# Side-chain changes in a minibinder against a helix-turn-helix type 11 domain-containing protein

The target is a helix-turn-helix type 11 domain-containing protein.

Target sequence: MNIVDYIPVGYQNAVTRKQLCILTGLSDRKVRDLIADARRETPIINQQDSKGYYIPDTGSIIDMCALRRYVKQEEHRLKSIGWSLKAARRAAGDE

Starting minibinder: MAELSPAERRANERVLRRSGRRARRILREAGLSEGEIDYELAYARAILREFFERGEVDRSDPDYVLFAMLVTIFGVAEARELARRARRRGQ

Computed backbone of the complex, before any changes:
């Protein structure tokens, strides 16, 4: 199963996780797991605005702005993880 | 791809400054601190500047430039709502 085949291009076409469950016949947990795995190769955005998931349309400035925001958010998460890991490694005696 | 002239770059910067001032008012009304506003606007302006450099954004549509900035900061749905509120306030 390639979940990406069910995820549309463009914010205006976004599909909810519930819709993905209906389209695929898969459980909510399985759909979430497949999306998480697919995100390793493909940007899949959900803006938490009840519109759901989409792949940004590279021909749309608005979608590309949304993608840049997504990248910024992921970079902040990565930095936050790095700081907590740095502290944990120091406490454990690792460097 | 042809590089922008200095005059074109200055025109782009004027639009970015104007749209940035409009965005700042909206961000204040949304409750962001000045530090948060400075960070978000610097990021959004840099992104829009890249699109201008590539010829992907039209200087003649400043409302679209403002909207794109707000999308970069808030995402599409919230940007639409904030733009709608700003129109009602005459901003």
């Amino acid at each position: 199963m390639n979940i990406v085949d069910y995820i549309p291009v463009g914010y205006q076409n976004a599909v909810t996780r519930k819709q993905l469950c209906i389209l695929t016949g898969l459980s909510d947990r399985k759909v979430r797991d497949l999306i998480a795995d697919a995100r390793r190769e493909t940007p899949i955005i959900n803006q938490q605005d009840s519109k759901g998931y989409y792949i940004p349309d590279t021909g749309s400035i608005i979608d590309m702005c949304a993608l840049r925001r997504y990248v910024k958010q992921e970079e902040h998460r990565l930095k936050s993880i790095g700081w907590s890991l740095k502290a944990a490694r120091r406490a454990a005696g690792d460097e | 791809m042809a590089e922008l002239s200095p005059a074109e770059r200055r025109a782009n910067e004027r639009v970015l400054r104007r749209s940035g001032r409009r965005a700042r008012r909206i961000l204040r009304e949304a409750g962001l601190s000045e530090g948060e506003i400075d960070y978000e606007l610097a990021y959004a302006r840099a992104i829009l500047r890249e699109f201008f450099e590539r010829g992907e954004v039209d200087r003649s549509d400043p409302d679209y430039v403002l909207f794109a900035m707000l999308v970069t900061i808030f995402g599409v749905a919230e940007a639409r709502e904030l733009a709608r509120r700003a129109r009602r306030r005459g901003q």

All structures and binding effects here are computed and would need experiments to confirm them.

## Binder helices 2 and 3

The first variant is E50K, in helix 2 of the binder, where E50 forms a salt bridge with target R68. Predicted affinity worsens. K50 finds no stable partner, probably because a positive side chain cannot pair with arginine and may repel it.

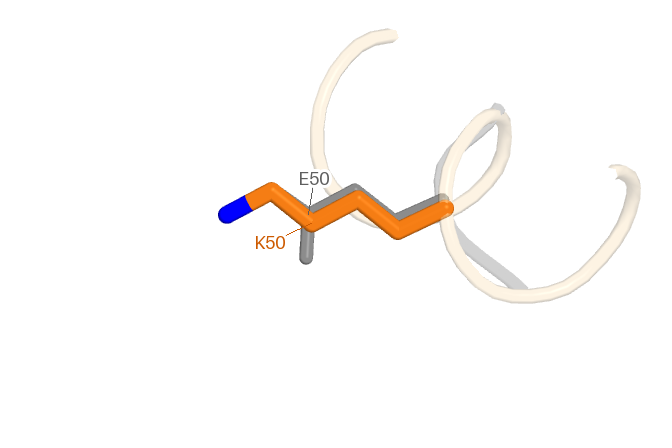
E50K, with the old side chain (gray) laid onto the pose of the new (orange); target residues are blue in close-ups, though none is near enough here. These views use one predicted model apiece and draw its polar contacts as dashes; a bond that most other predictions lack is treated as absent in the text.

Y64L changes a helix 3 tyrosine that rests against target I62. The variant is predicted to preserve affinity. L64 meets target I61 instead, suggesting that the ring is dispensable, and nearby contacts rearrange. The starting design is kept.

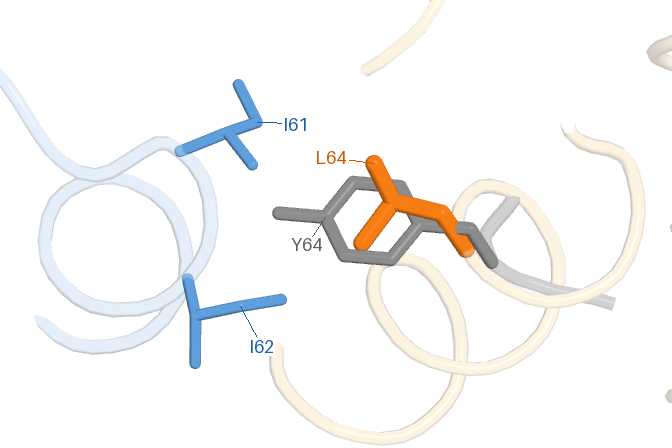
Y64L with target I61 and I62.

I47L alters a helix 2 residue lying against target R68. The change seems to do little to predicted binding and is not kept. L47 turns to target C65, and binder T72 gains contacts with target C65 and K72. These gains may offset the loss of binder E50's salt bridge and Y43's hydrogen bond to target R68.

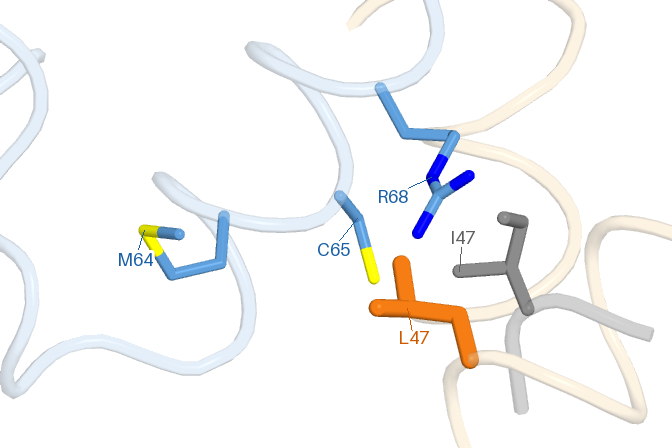
I47L with target M64, C65 and R68.

## The central patch and binder helix 4

F74M/A77L changes F74 in helix 3, which grazes target R69, and A77 in helix 4, which sits against target D49. The binder is expected to bind far more loosely, and the model cannot place it reliably. Leucine may crowd the aspartate, but either change could be responsible.

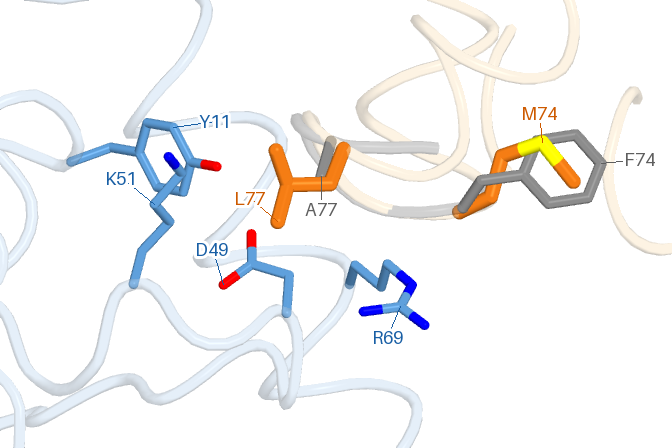
F74M/A77L laid onto the earlier pose, with target Y11, D49, K51 and R69.

A68Y enlarges a helix 3 alanine that only brushes target I62 and C65. Computed affinity worsens greatly, and no dependable binding arrangement emerges. A long, rigid ring with a polar tip probably fits this space poorly.

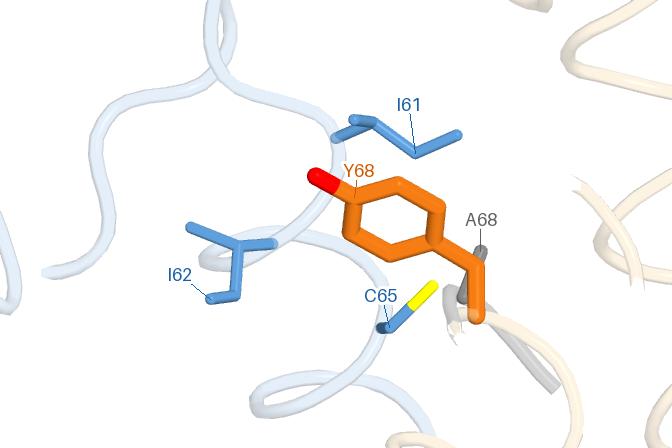
A68Y with target I61, I62 and C65.

F51L replaces the helix 2 phenylalanine covering target I61 and M64. The variant is predicted to lower affinity sharply, and its position on the target becomes uncertain. Leucine is also hydrophobic, so the ring's size and flat shape likely matter here.

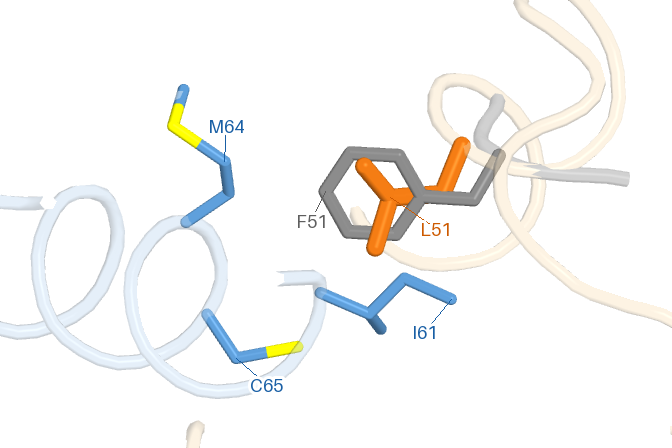
F51L with target I61, M64 and C65.

I47V/V76I shortens I47, which touches target R68, and lengthens V76 in helix 4, which touches target Y11. The pair seems to help predicted binding and becomes the best design so far. V47 still meets R68, while I76 reaches target I62 and A66 as well as Y11. Fuller hydrophobic packing is a plausible reason, although neither change is tested alone.

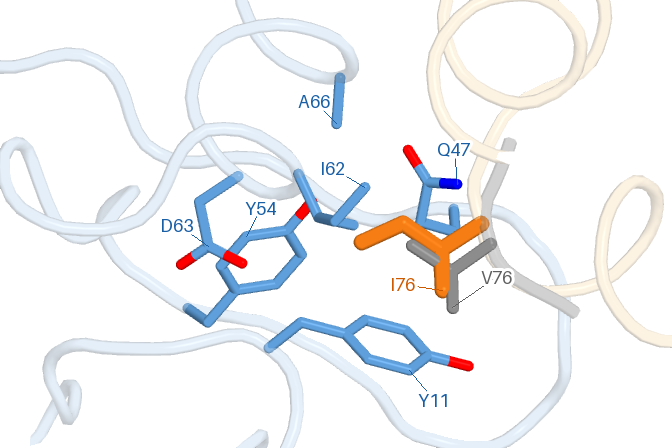
V76I with target Y11, Q47, Y54, I62, D63 and A66.

Y64H returns to the tyrosine in helix 3, now touching target I61 and I62. The binder is expected to bind about as before, and the change is not kept. H64 retains both contacts, though binder E56 leaves I61. Together with the leucine result, this suggests a tolerant position.

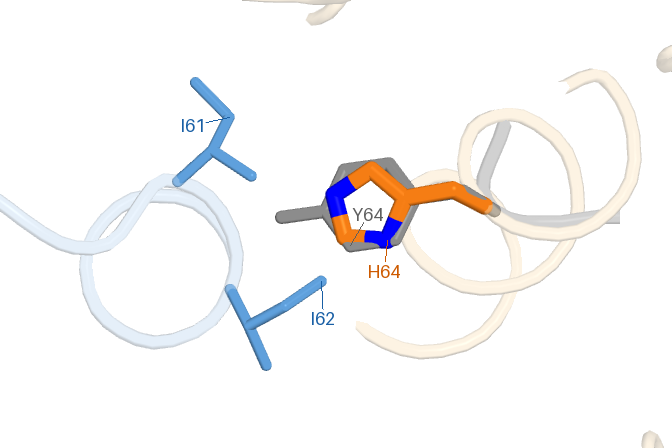
Y64H with target I61 and I62.

V71A trims a helix 3 valine nestled among target I62, C65 and A66. Modelled affinity worsens. A71 only skims target I62, C65 and R69, so the valine's methyl groups probably fill a space that alanine leaves open.

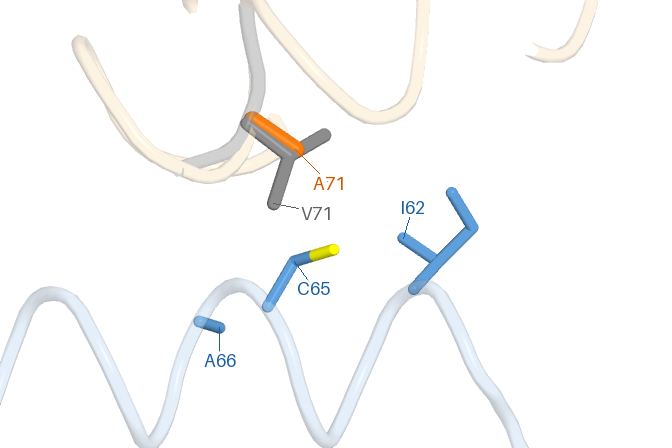
V71A with target I62, C65 and A66.

Y43N/I76M changes Y43 in helix 2, which hydrogen-bonds to the backbone of target R68 and leans on target K72, along with I76, which contacts target Y11, I62 and A66. The variant is predicted to lower affinity greatly. N43 loses the hydrogen bond and scarcely reaches K72. M76 keeps Y11 and I62 and gives up A66, but adds packing and a backbone hydrogen bond with target Q47. Asparagine's short reach may be the main cost, though the two effects cannot be separated.

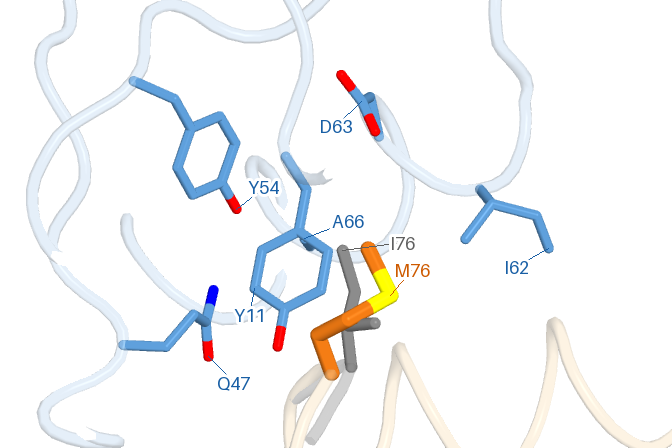
I76M with target Y11, Q47, Y54, I62, D63 and A66.

## The binder's connecting loop and helix 3

E56W replaces a loop glutamate that lies against target I61. The change seems to help predicted binding and is added to the best design so far. W56 covers both I61 and target M64, where a broad aromatic ring presumably suits the nonpolar surface better than a carboxylate does.

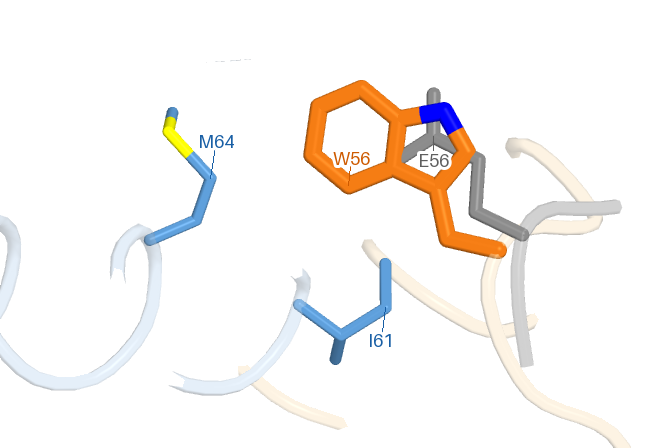
E56W with target I61 and M64.

A68L revisits the alanine in light contact with target I62 and C65. The binder is expected to bind more tightly, and this change is also carried forward. L68 fits against target I61, I62 and C65. Binder T72 gains a backbone hydrogen bond with target K72, while binder Y64 leaves I62. The space apparently accommodates a medium aliphatic side chain better than a tyrosine, although tyrosine was tried in an earlier design.

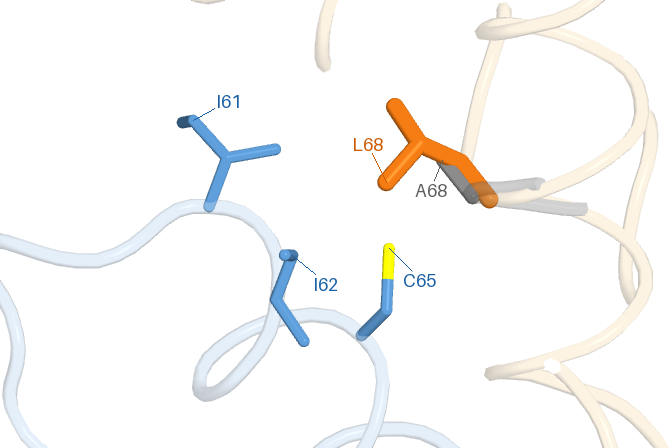
A68L with target I61, I62 and C65.

Y39W/V71N changes Y39 in helix 2, which rests on target K72 and H76, and V71, which contacts target I62, C65 and A66. Predicted affinity falls steeply. W39 keeps its partners, whereas N71 retains only C65 and adds a backbone hydrogen bond with target R69. Binder L68 loses I62 and C65, and binder I73 loses its hydrogen bond with R69. A polar amide probably disturbs the hydrophobic patch, but tryptophan may share the blame.

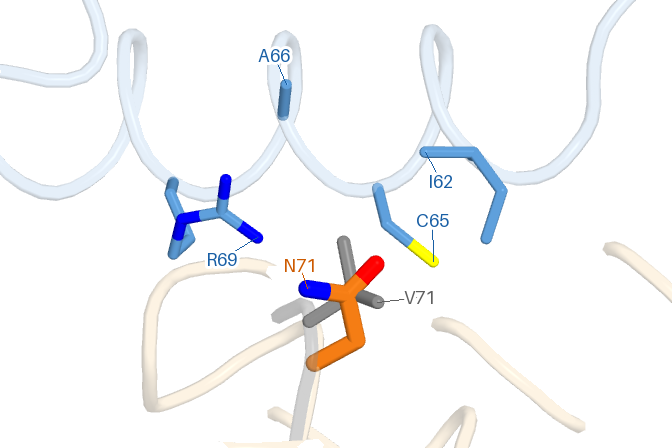
V71N with target I62, C65, A66 and R69.

## The flanks of the interface and target I62

A77P alters the helix 4 alanine beside target D49. The variant is predicted to preserve affinity and is not kept. P77 touches target Y11 and Q47 as well as D49, but binder I76 loses its packing against Q47, so the exchange may roughly balance.

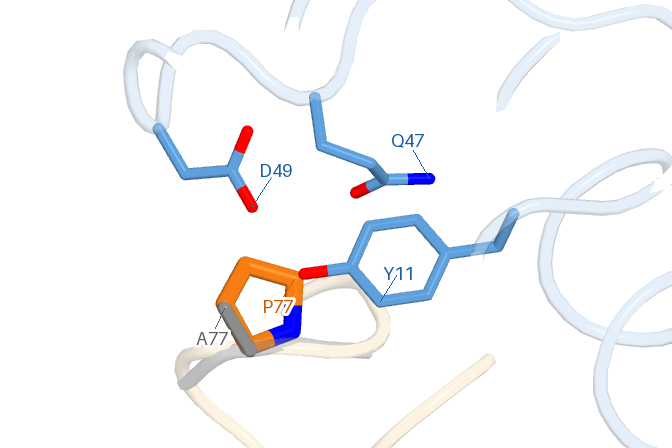
A77P with target Y11, Q47 and D49.

F67P replaces a helix 3 phenylalanine that lies against target I62. The change seems to hurt predicted binding. P67 makes no lasting contact, binder V57 replaces W56 against target I61, and binder T72 loses its hydrogen bond. Proline removes the ring's packing and may also distort the helix.

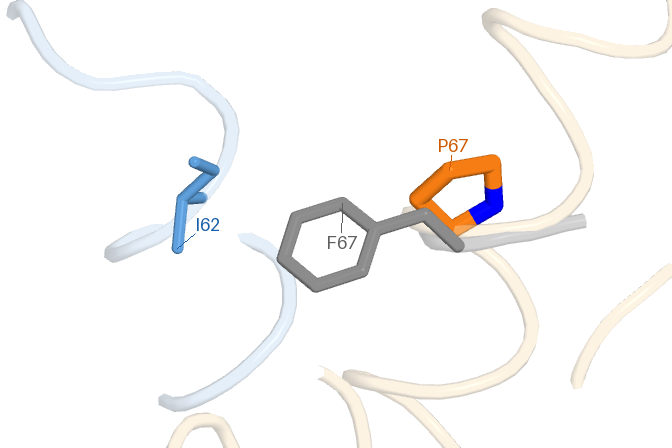
F67P with target I62.

E40L changes the helix 2 glutamate that forms a salt bridge with target K72. The binder is expected to bind much more loosely, and the model finds no convincing placement for it. Leucine cannot balance the lysine's charge, which suggests that the pairing anchors this flank.

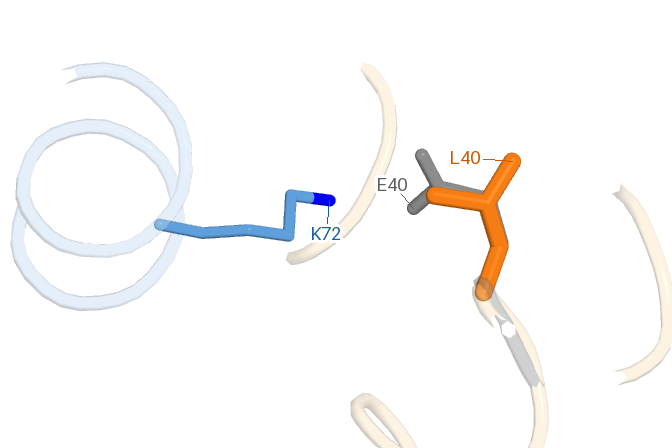
E40L laid onto the earlier pose, with target K72.

F74E/I76Y changes F74, which now shares a backbone hydrogen bond with target R69, and I76, which contacts target Y11, Q47, I62 and A66. Computed affinity worsens greatly. E74 keeps the hydrogen bond, but Y76 retains only Y11 and I62, losing both packing and a backbone hydrogen bond with Q47. Binder V71 also leaves A66, and binder T72 loses its hydrogen bond. Tyrosine may be too bulky here, though the glutamate could contribute.

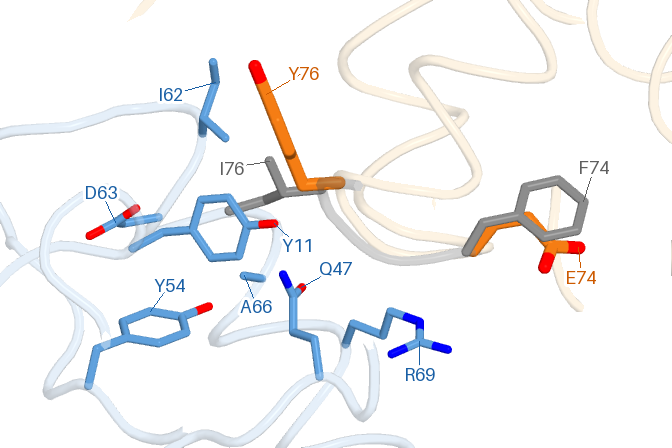
F74E/I76Y with target Y11, Q47, Y54, I62, D63, A66 and R69.

## What the target favors

The best design overall carries I47V/E56W/A68L/V76I. It is predicted to bind far better than the starting design, and its interface is modelled with confidence.

Final minibinder: MAELSPAERRANERVLRRSGRRARRILREAGLSEGEIDYELAYARAVLREFFERGWVDRSDPDYVLFLMLVTIFGIAEARELARRARRRGQ

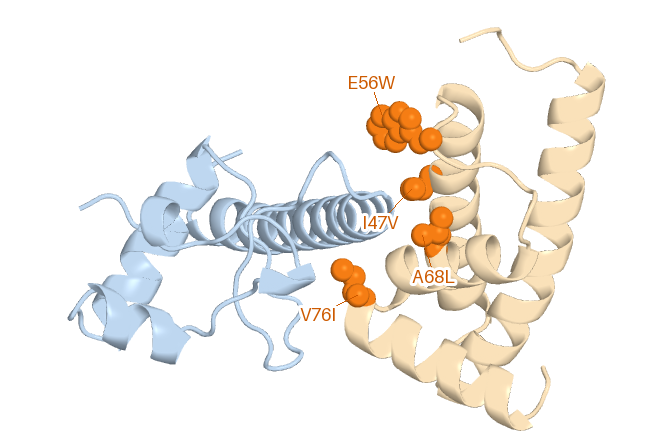
The final complex, with the target pale blue, the binder pale orange and the changed side chains as orange spheres.

The predictions favor close nonpolar coverage of target I61, I62, M64, C65 and A66. The binder supplies this with aromatic rings at F51, W56 and F67 and branched aliphatic side chains at L68 and V71. Binder I76 extends the coverage toward target Y11 and Q47, although its benefit is seen only together with V47.

Beside this patch, the predictions favor acidic residues at binder positions 40 and 50, paired with target K72 and R68. Binder Y43 reaches both of these residues, and backbone hydrogen bonds link the end of helix 3 to target R69 and K72. Binder position 64 tolerates leucine or histidine, and position 77 tolerates proline.

The single changes to avoid are those that remove or reverse the acidic charges, shrink F51 or V71, or place tyrosine at 68 or proline at 67. Asparagine at 43 or 71, tyrosine at 76 and leucine at 77 also warrant caution, though each is tested only alongside another change.